Swapping side chains on a three-helix minibinder against an inositol monophosphatase family protein

This site poses a mixed chemical problem. Much of it is greasy and aromatic, which rewards nonpolar side chains, but polar groups, exposed backbone and a few charges are scattered around it. A binder has to cover the first without mishandling the second. The target is an inositol monophosphatase family protein from Synechococcus sp. UW140, and the sequence shown may be only one domain of it. Every structure and every outcome here is computed, by comparing how a structure prediction model scores the interfaces; nothing is measured in a laboratory.

Target sequence: MAIQTDQQLLEIAQAAANAGALALKKHWGKLEQVRCKGRPGDLVTEADLAAEAAVLEVLQQHTPEIGVLAEEAGRQGPGGALQWCVDPLDGTTNYAHGFPLFACSVGLLKNGQPHLGAIEAPALQQSYWGGIGLGA

Starting design, a 69-residue minibinder: SPLLNFLFNIFIFLMKNMSKEEAKKALEKMLSELEKRVEKLIKEGGDEENITYGQEMMTELKIMIKALS

On the target, F99, L101, I119, Y128 and W129 supply much of the nonpolar surface, with D90, N94, H97 and Q126 among the polar residues nearby. The binder lays three helices over this site. Helix 1 brings F6, I10, F13, L14 and N17; helix 2 brings K29, M30, E33, L34, R37 and L41; helix 3 brings N50, Y53 and M57. Each step below tests a change on the current lead, which at first is the starting design.

Step 1: What does the swap A26I do, in helix 2?

Prediction: Computed binding goes down. A26 only grazes the target's Q126 and Y128. I26 packs against Y128, and its backbone hydrogen-bonds to Q126. The contacts look richer, so they don't explain the drop. A26 stays.

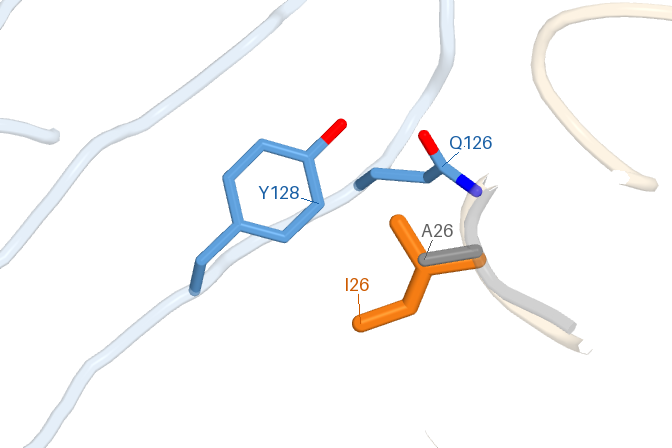
Close-up of A26I near the target's Q126 and Y128, with the old side chain gray, the new one orange and the target's residues blue. Only one of the repeated predictions is pictured each time, with dashes for its possible hydrogen bonds; the text goes by what most predictions agree on, which may be fewer bonds.

Step 2: What happens with E22M/L41V/M57Y, two swaps in helix 2 and one in helix 3?

Prediction: The trio is far less likely to bind, by the model. Before the change, E22 lightly touches the target's A136, L41 packs against F99, and M57 packs against N94 and F99. Afterwards the model gives no reliable placement, so the new contacts can't be read and no single swap can be blamed. The current lead is unchanged.

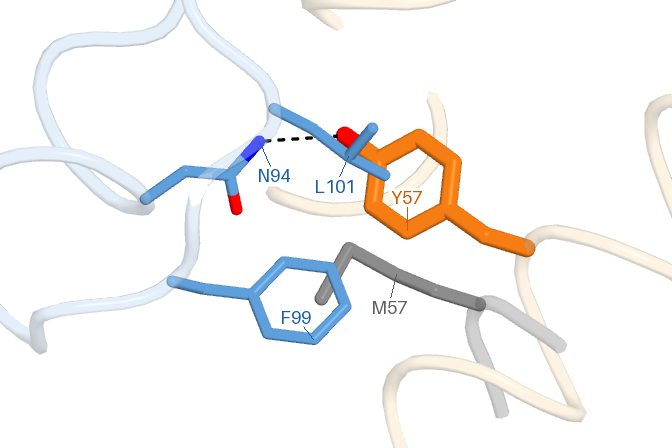
Close-up of M57Y, with the target's N94, F99 and L101.

Step 3: What does L3H do, near the start of helix 1?

Prediction: The design is predicted to bind more tightly. L3 has no steady contact with the target, while H3 lightly touches N94. A polar side chain probably suits that polar neighbor better than leucine does, though so light a contact is thin evidence. H3 is carried forward in the current lead.

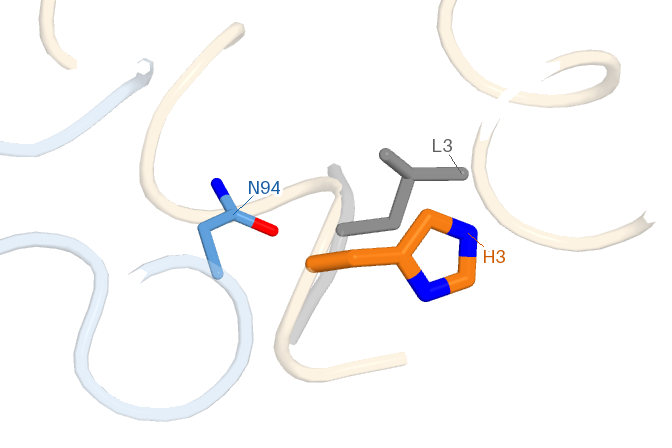
Close-up of L3H, with the target's N94.

Step 4: What follows from I10M/E33A/M57Q, with one swap in each helix?

Prediction: Computed binding goes up by a large margin. M10 keeps I10's packing on the target's I119 and Y128. A33 only grazes P100 and L124, where E33 had packed against L124. Q57 gives up M57's packing on N94 and F99 but hydrogen-bonds to N94. Elsewhere, N9 loses a hydrogen bond to D90. Trading a nonpolar side chain for a polar one beside N94 may help, but the three swaps arrive together and the gain can't be divided among them. All three join H3 in the current lead.

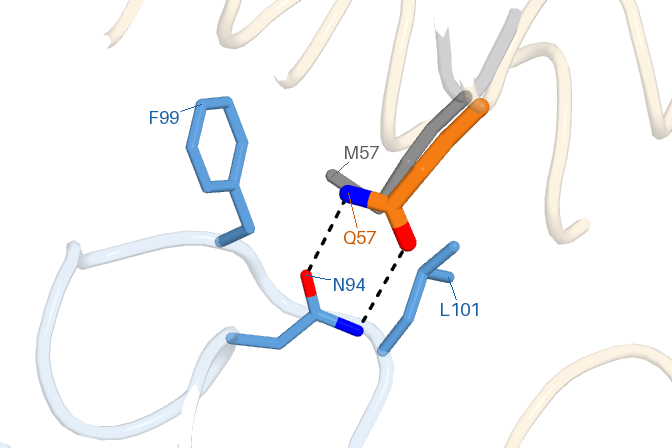
Close-up of M57Q, with the target's N94, F99 and L101.

Step 5: Can helix 1 take a larger aromatic, F13W?

Prediction: It is predicted to bind much more weakly. F13 packs against the target's G117, I119, Y128 and W129. W13 keeps the last three but loses G117, and nearby N17 loses both its packing on G130 and its hydrogen bond to the backbone of G131. Tryptophan's extra bulk is a likely reason. F13 stays.

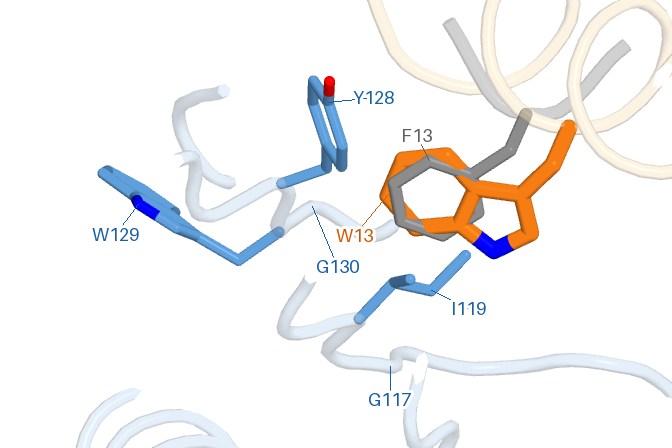
Close-up of F13W, with the target's G117, I119, Y128, W129 and G130.

Step 6: What does F13E/A33S/Y53F do, with one swap in each helix?

Prediction: Computed binding falls steeply. E13 keeps only I119 of F13's four target contacts, and N17 again loses G130 and G131. S33 grazes P100 and L124 just as A33 did. F53 touches more than Y53, adding N94 and H97 to T93 and F99. M18 gains Y128, the backbone of A26 gains a hydrogen bond to Q126, and M30 trades Y128 for L124. A negative charge on this nonpolar patch is the likeliest problem, but the swaps aren't tested apart. None is kept.

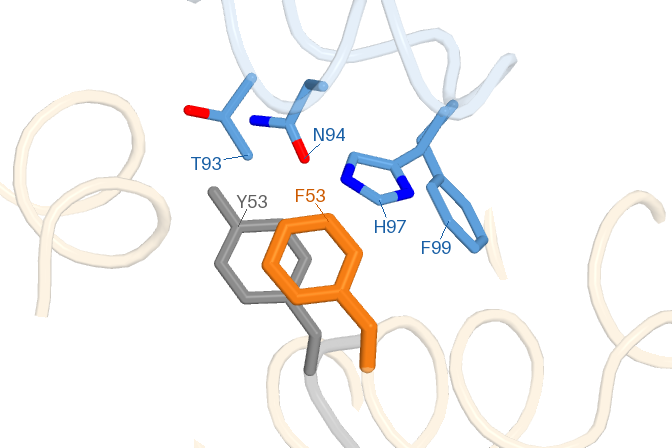
Close-up of Y53F, with the target's T93, N94, H97 and F99.

Step 7: Does a slightly longer side chain matter in helix 2, with V38L?

Prediction: Computed binding stays about the same. V38 lightly touches the target's F99, and L38 has no steady contact. N50 also loses its hydrogen bond to the backbone of H97. Both side chains are nonpolar and similar in size, which may be why little changes. V38 remains in the current lead.

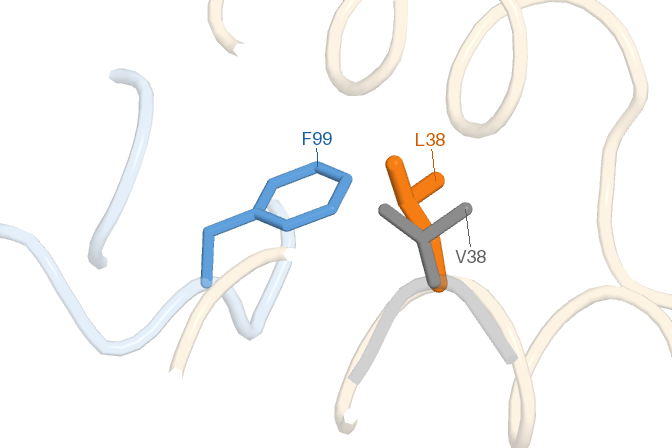
Close-up of V38L, with the target's F99.

Step 8: What happens with F6Y/L41N/G54S, one swap in each helix?

Prediction: This version is far less likely to bind, by the model. In the current lead, F6 packs against the target's D90, G91, L101 and F102, L41 packs against F99, and G54 lightly touches F99. The changed design has no dependable placement, so its contacts can't be compared. All three swaps add polarity, which may be unwelcome on this largely nonpolar surface, but which one does the harm is unknown. The current lead holds.

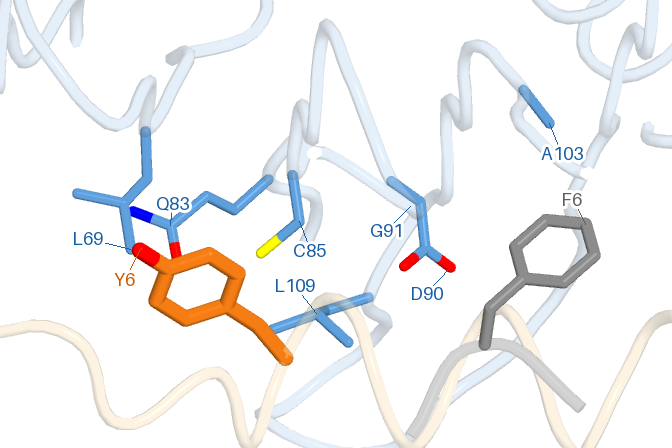
Close-up of F6Y, laid onto the earlier design's pose, with the target's D90, G91 and A103 among the residues drawn.

Step 9: Can a shorter amide do the same job in helix 3, with Q57N?

Prediction: The answer is a large drop in computed binding. Q57 hydrogen-bonds to the target's N94; N57 packs against L101 instead, and the whole pose shifts. F13 loses Y128 and W129 while gaining A118, and L14 loses Y128. F6 gains A103, and N9 gains a hydrogen bond to D90. Asparagine carries the same amide on a shorter side chain, so reach is a plausible reason. Q57 stays.

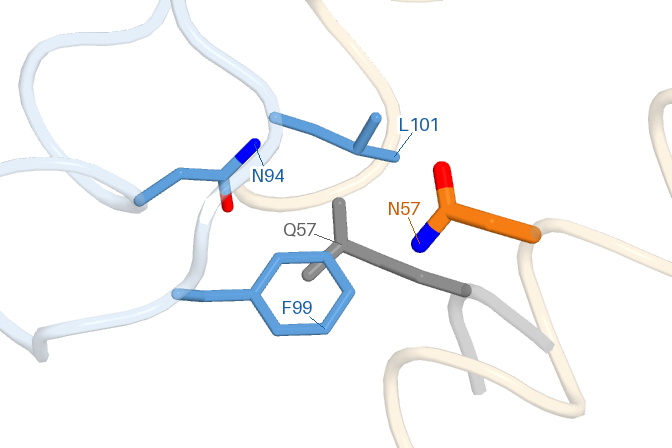
Close-up of Q57N, with the target's N94, F99 and L101.

Step 10: How much side chain does helix 1 need here, with M10A?

Prediction: Cut down to alanine, the design is predicted to bind far more weakly. M10 packs against the target's I119 and Y128, and A10 makes no steady contact. N9 gains a hydrogen bond to D90, which evidently doesn't make up for it. The lost size is the likely reason. M10 stays.

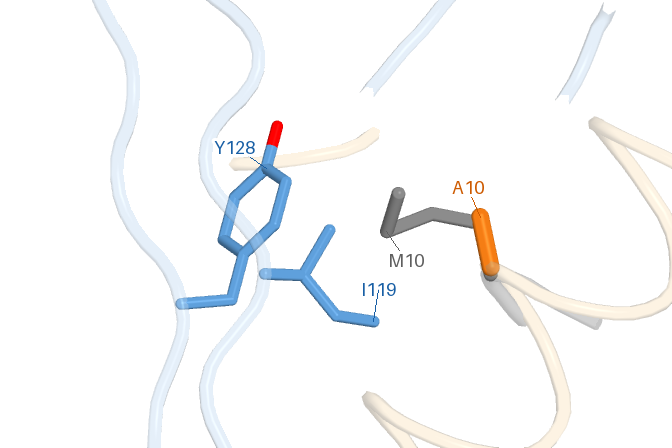
Close-up of M10A, with the target's I119 and Y128.

Step 11: What does a negative charge do in helix 2, with M30E?

Prediction: Binding becomes far less likely, by the model. M30 packs against the target's L101 and Y128. With E30 the model finds no trustworthy pose, so there are no new contacts to read. A charged side chain probably fits poorly against a leucine and a tyrosine ring. M30 stays.

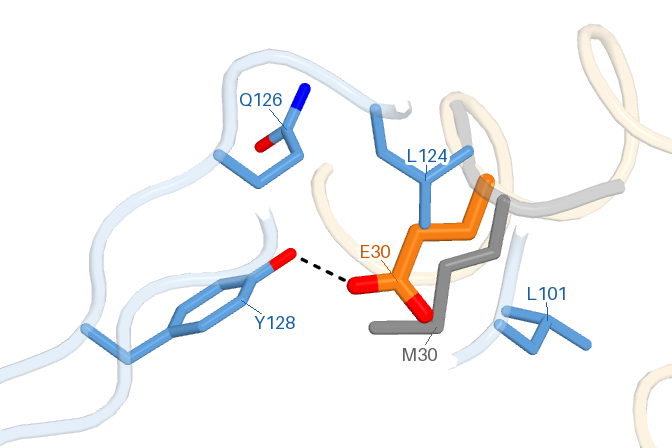
Close-up of M30E, with the target's L101, L124, Q126 and Y128.

Step 12: Would an aromatic suit the target's F99, with L34Y in helix 2?

Prediction: Computed binding goes down sharply. L34 packs against F99, but with Y34 the placement is too uncertain to interpret. Tyrosine is larger and more polar than leucine, and either difference could be the cause. L34 stays.

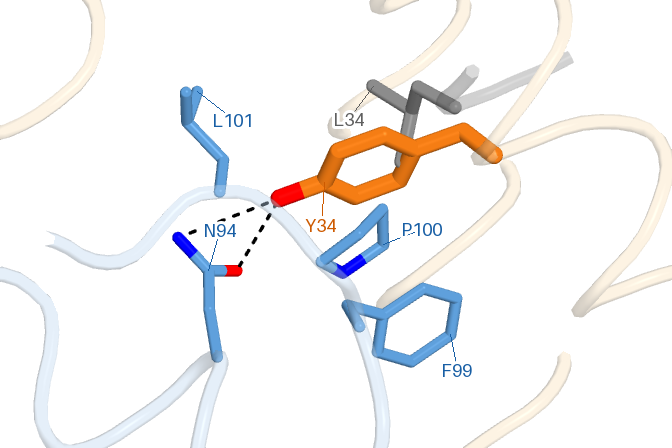
Close-up of L34Y, with the target's N94, F99, P100 and L101.

Step 13: What does L14N/M30W/R37Y do, with one swap in helix 1 and two in helix 2?

Prediction: The trio is predicted to bind much more weakly. L14 packs against the target's Y128, and M30 against L101 and Y128. R37 hydrogen-bonds to the backbone of G98 and packs against F99 and P100, despite sitting near R35, which has the same charge. The changed design has no reliable pose, so the loss can't be assigned to any one swap. None is kept.

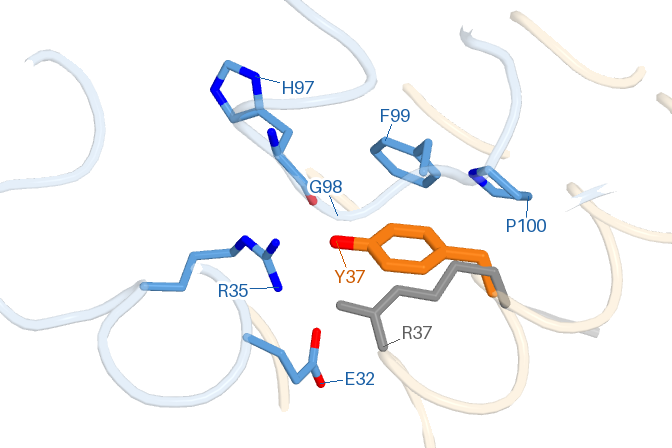
Close-up of R37Y, laid onto the earlier design's pose, with the target's R35, G98, F99 and P100 among the residues drawn.

Step 14: Can more bulk fill the space in helix 2, with A33I?

Prediction: Computed binding goes down. I33 packs against the target's P100 and L124, which A33 only grazes. Meanwhile M30 loses L101, and N50 loses its hydrogen bond to the backbone of H97. The added size may disturb neighbors more than it helps locally. A33 stays.

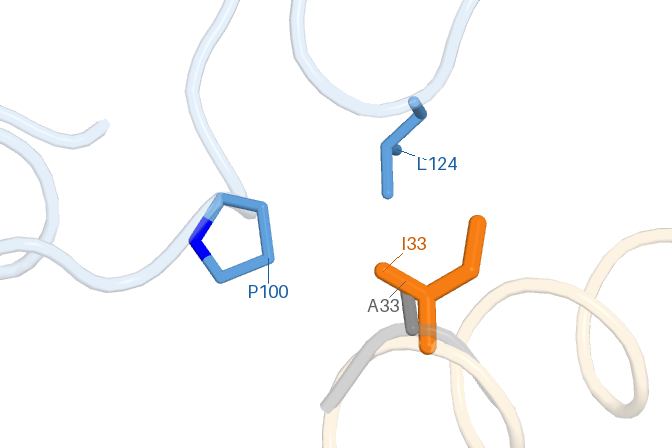
Close-up of A33I, with the target's P100 and L124.

Step 15: What if helix 3 gives up a polar side chain, with N50I?

Prediction: The design is more likely to bind, by the model. N50 hydrogen-bonds to the backbone of the target's H97 and packs against H97 and F99. I50 loses the hydrogen bond but keeps the packing, while V38 gains F99 and Y53 gains H97. A nonpolar side chain probably suits the ring of F99. I50 joins H3, M10, A33 and Q57 in the current lead.

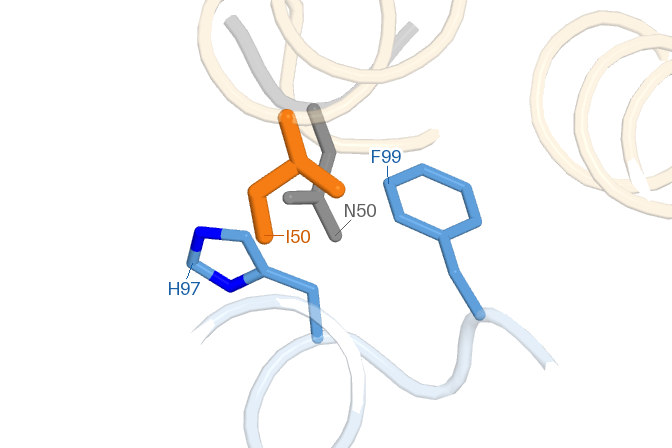
Close-up of N50I, with the target's H97 and F99.

Step 16: Does side-chain shape matter in helix 1, with L14I?

Prediction: Computed binding drops by a large margin. L14 packs against the target's Y128, and I14 has no steady contact. M18 and A26 both gain Y128, and K29 gains a hydrogen bond to the backbone of L124. Leucine and isoleucine match in size and polarity, so their different branching is the likely reason. L14 stays.

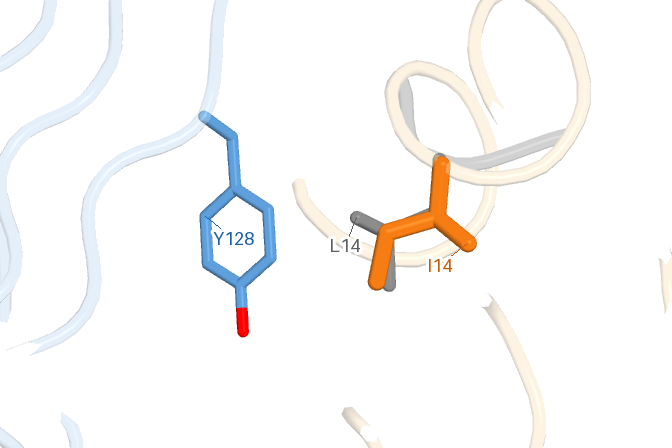
Close-up of L14I, with the target's Y128.

Step 17: Can helix 2 do with even less side chain, with A26G?

Prediction: This swap is predicted to bind far more weakly. A26 lightly touches the target's Y128. The backbone of G26 hydrogen-bonds to Q126, and M18 gains Y128. Nothing in these contacts accounts for so large a loss. A26 stays.

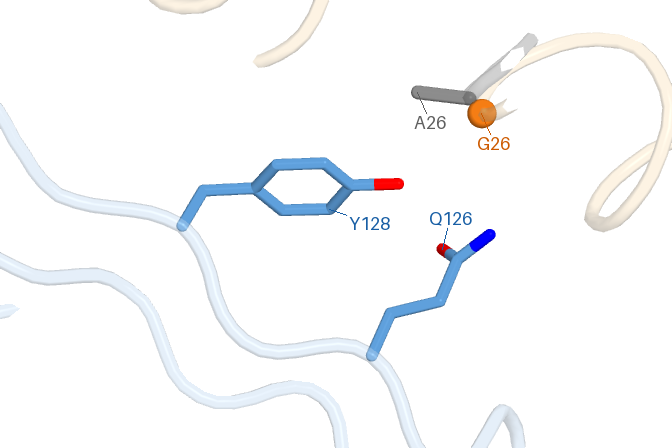
Close-up of A26G, with the target's Q126 and Y128.

Step 18: What does a nonpolar side chain do at the edge of helix 1, with N9I?

Prediction: Binding is far less likely, by the model. N9 and I9 both lightly touch the target's D90, and K29 gains a hydrogen bond to the backbone of L124. The contacts barely differ, but putting a nonpolar side chain beside a charged one is a possible reason. N9 stays.

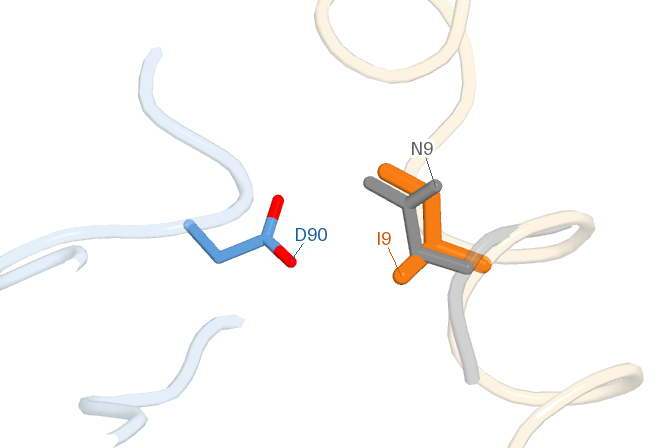
Close-up of N9I, with the target's D90.

The overall best is therefore the lead from step 15, carrying L3H, I10M, E33A, N50I and M57Q. It is predicted to bind far better than the starting design, and its modelled interface is confident.

Final design: SPHLNFLFNMFIFLMKNMSKEEAKKALEKMLSALEKRVEKLIKEGGDEEIITYGQEQMTELKIMIKALS

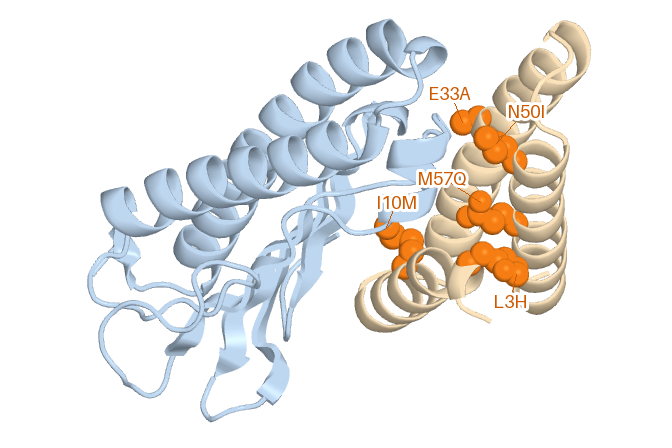
The whole final complex, with the target pale blue, the binder pale orange, and the side chains that differ from the start shown as orange spheres.

What does this target want from a binder? In helix 1, the predictions favor nonpolar side chains of particular size and shape: phenylalanine at 13 rather than tryptophan, leucine at 14 rather than isoleucine, and methionine at 10 rather than alanine. F6 packs near the target's L101 and F102, though its only replacement was tested alongside other swaps. In helix 2, M30 and L34 cover L101, Y128 and F99; glutamate at 30 and tyrosine at 34 are both strongly disfavored. Small residues do best at 26 and 33, yet glycine at 26 is too little. Position 38 tolerates either valine or leucine.

Polar groups earn their place at particular spots. Glutamine at 57 is favored over asparagine beside the target's N94, histidine at 3 over leucine, and asparagine at 9 over isoleucine. R37 reaches the backbone of G98, but its value is untested on its own. At 50, by contrast, isoleucine beats asparagine against H97 and F99, even at the cost of a hydrogen bond. The predictions warn against charge on the nonpolar patch, extra bulk where the fit is already close, and judging a swap by its contact count: A26I and A33I both gain contacts, and both are predicted to bind more weakly.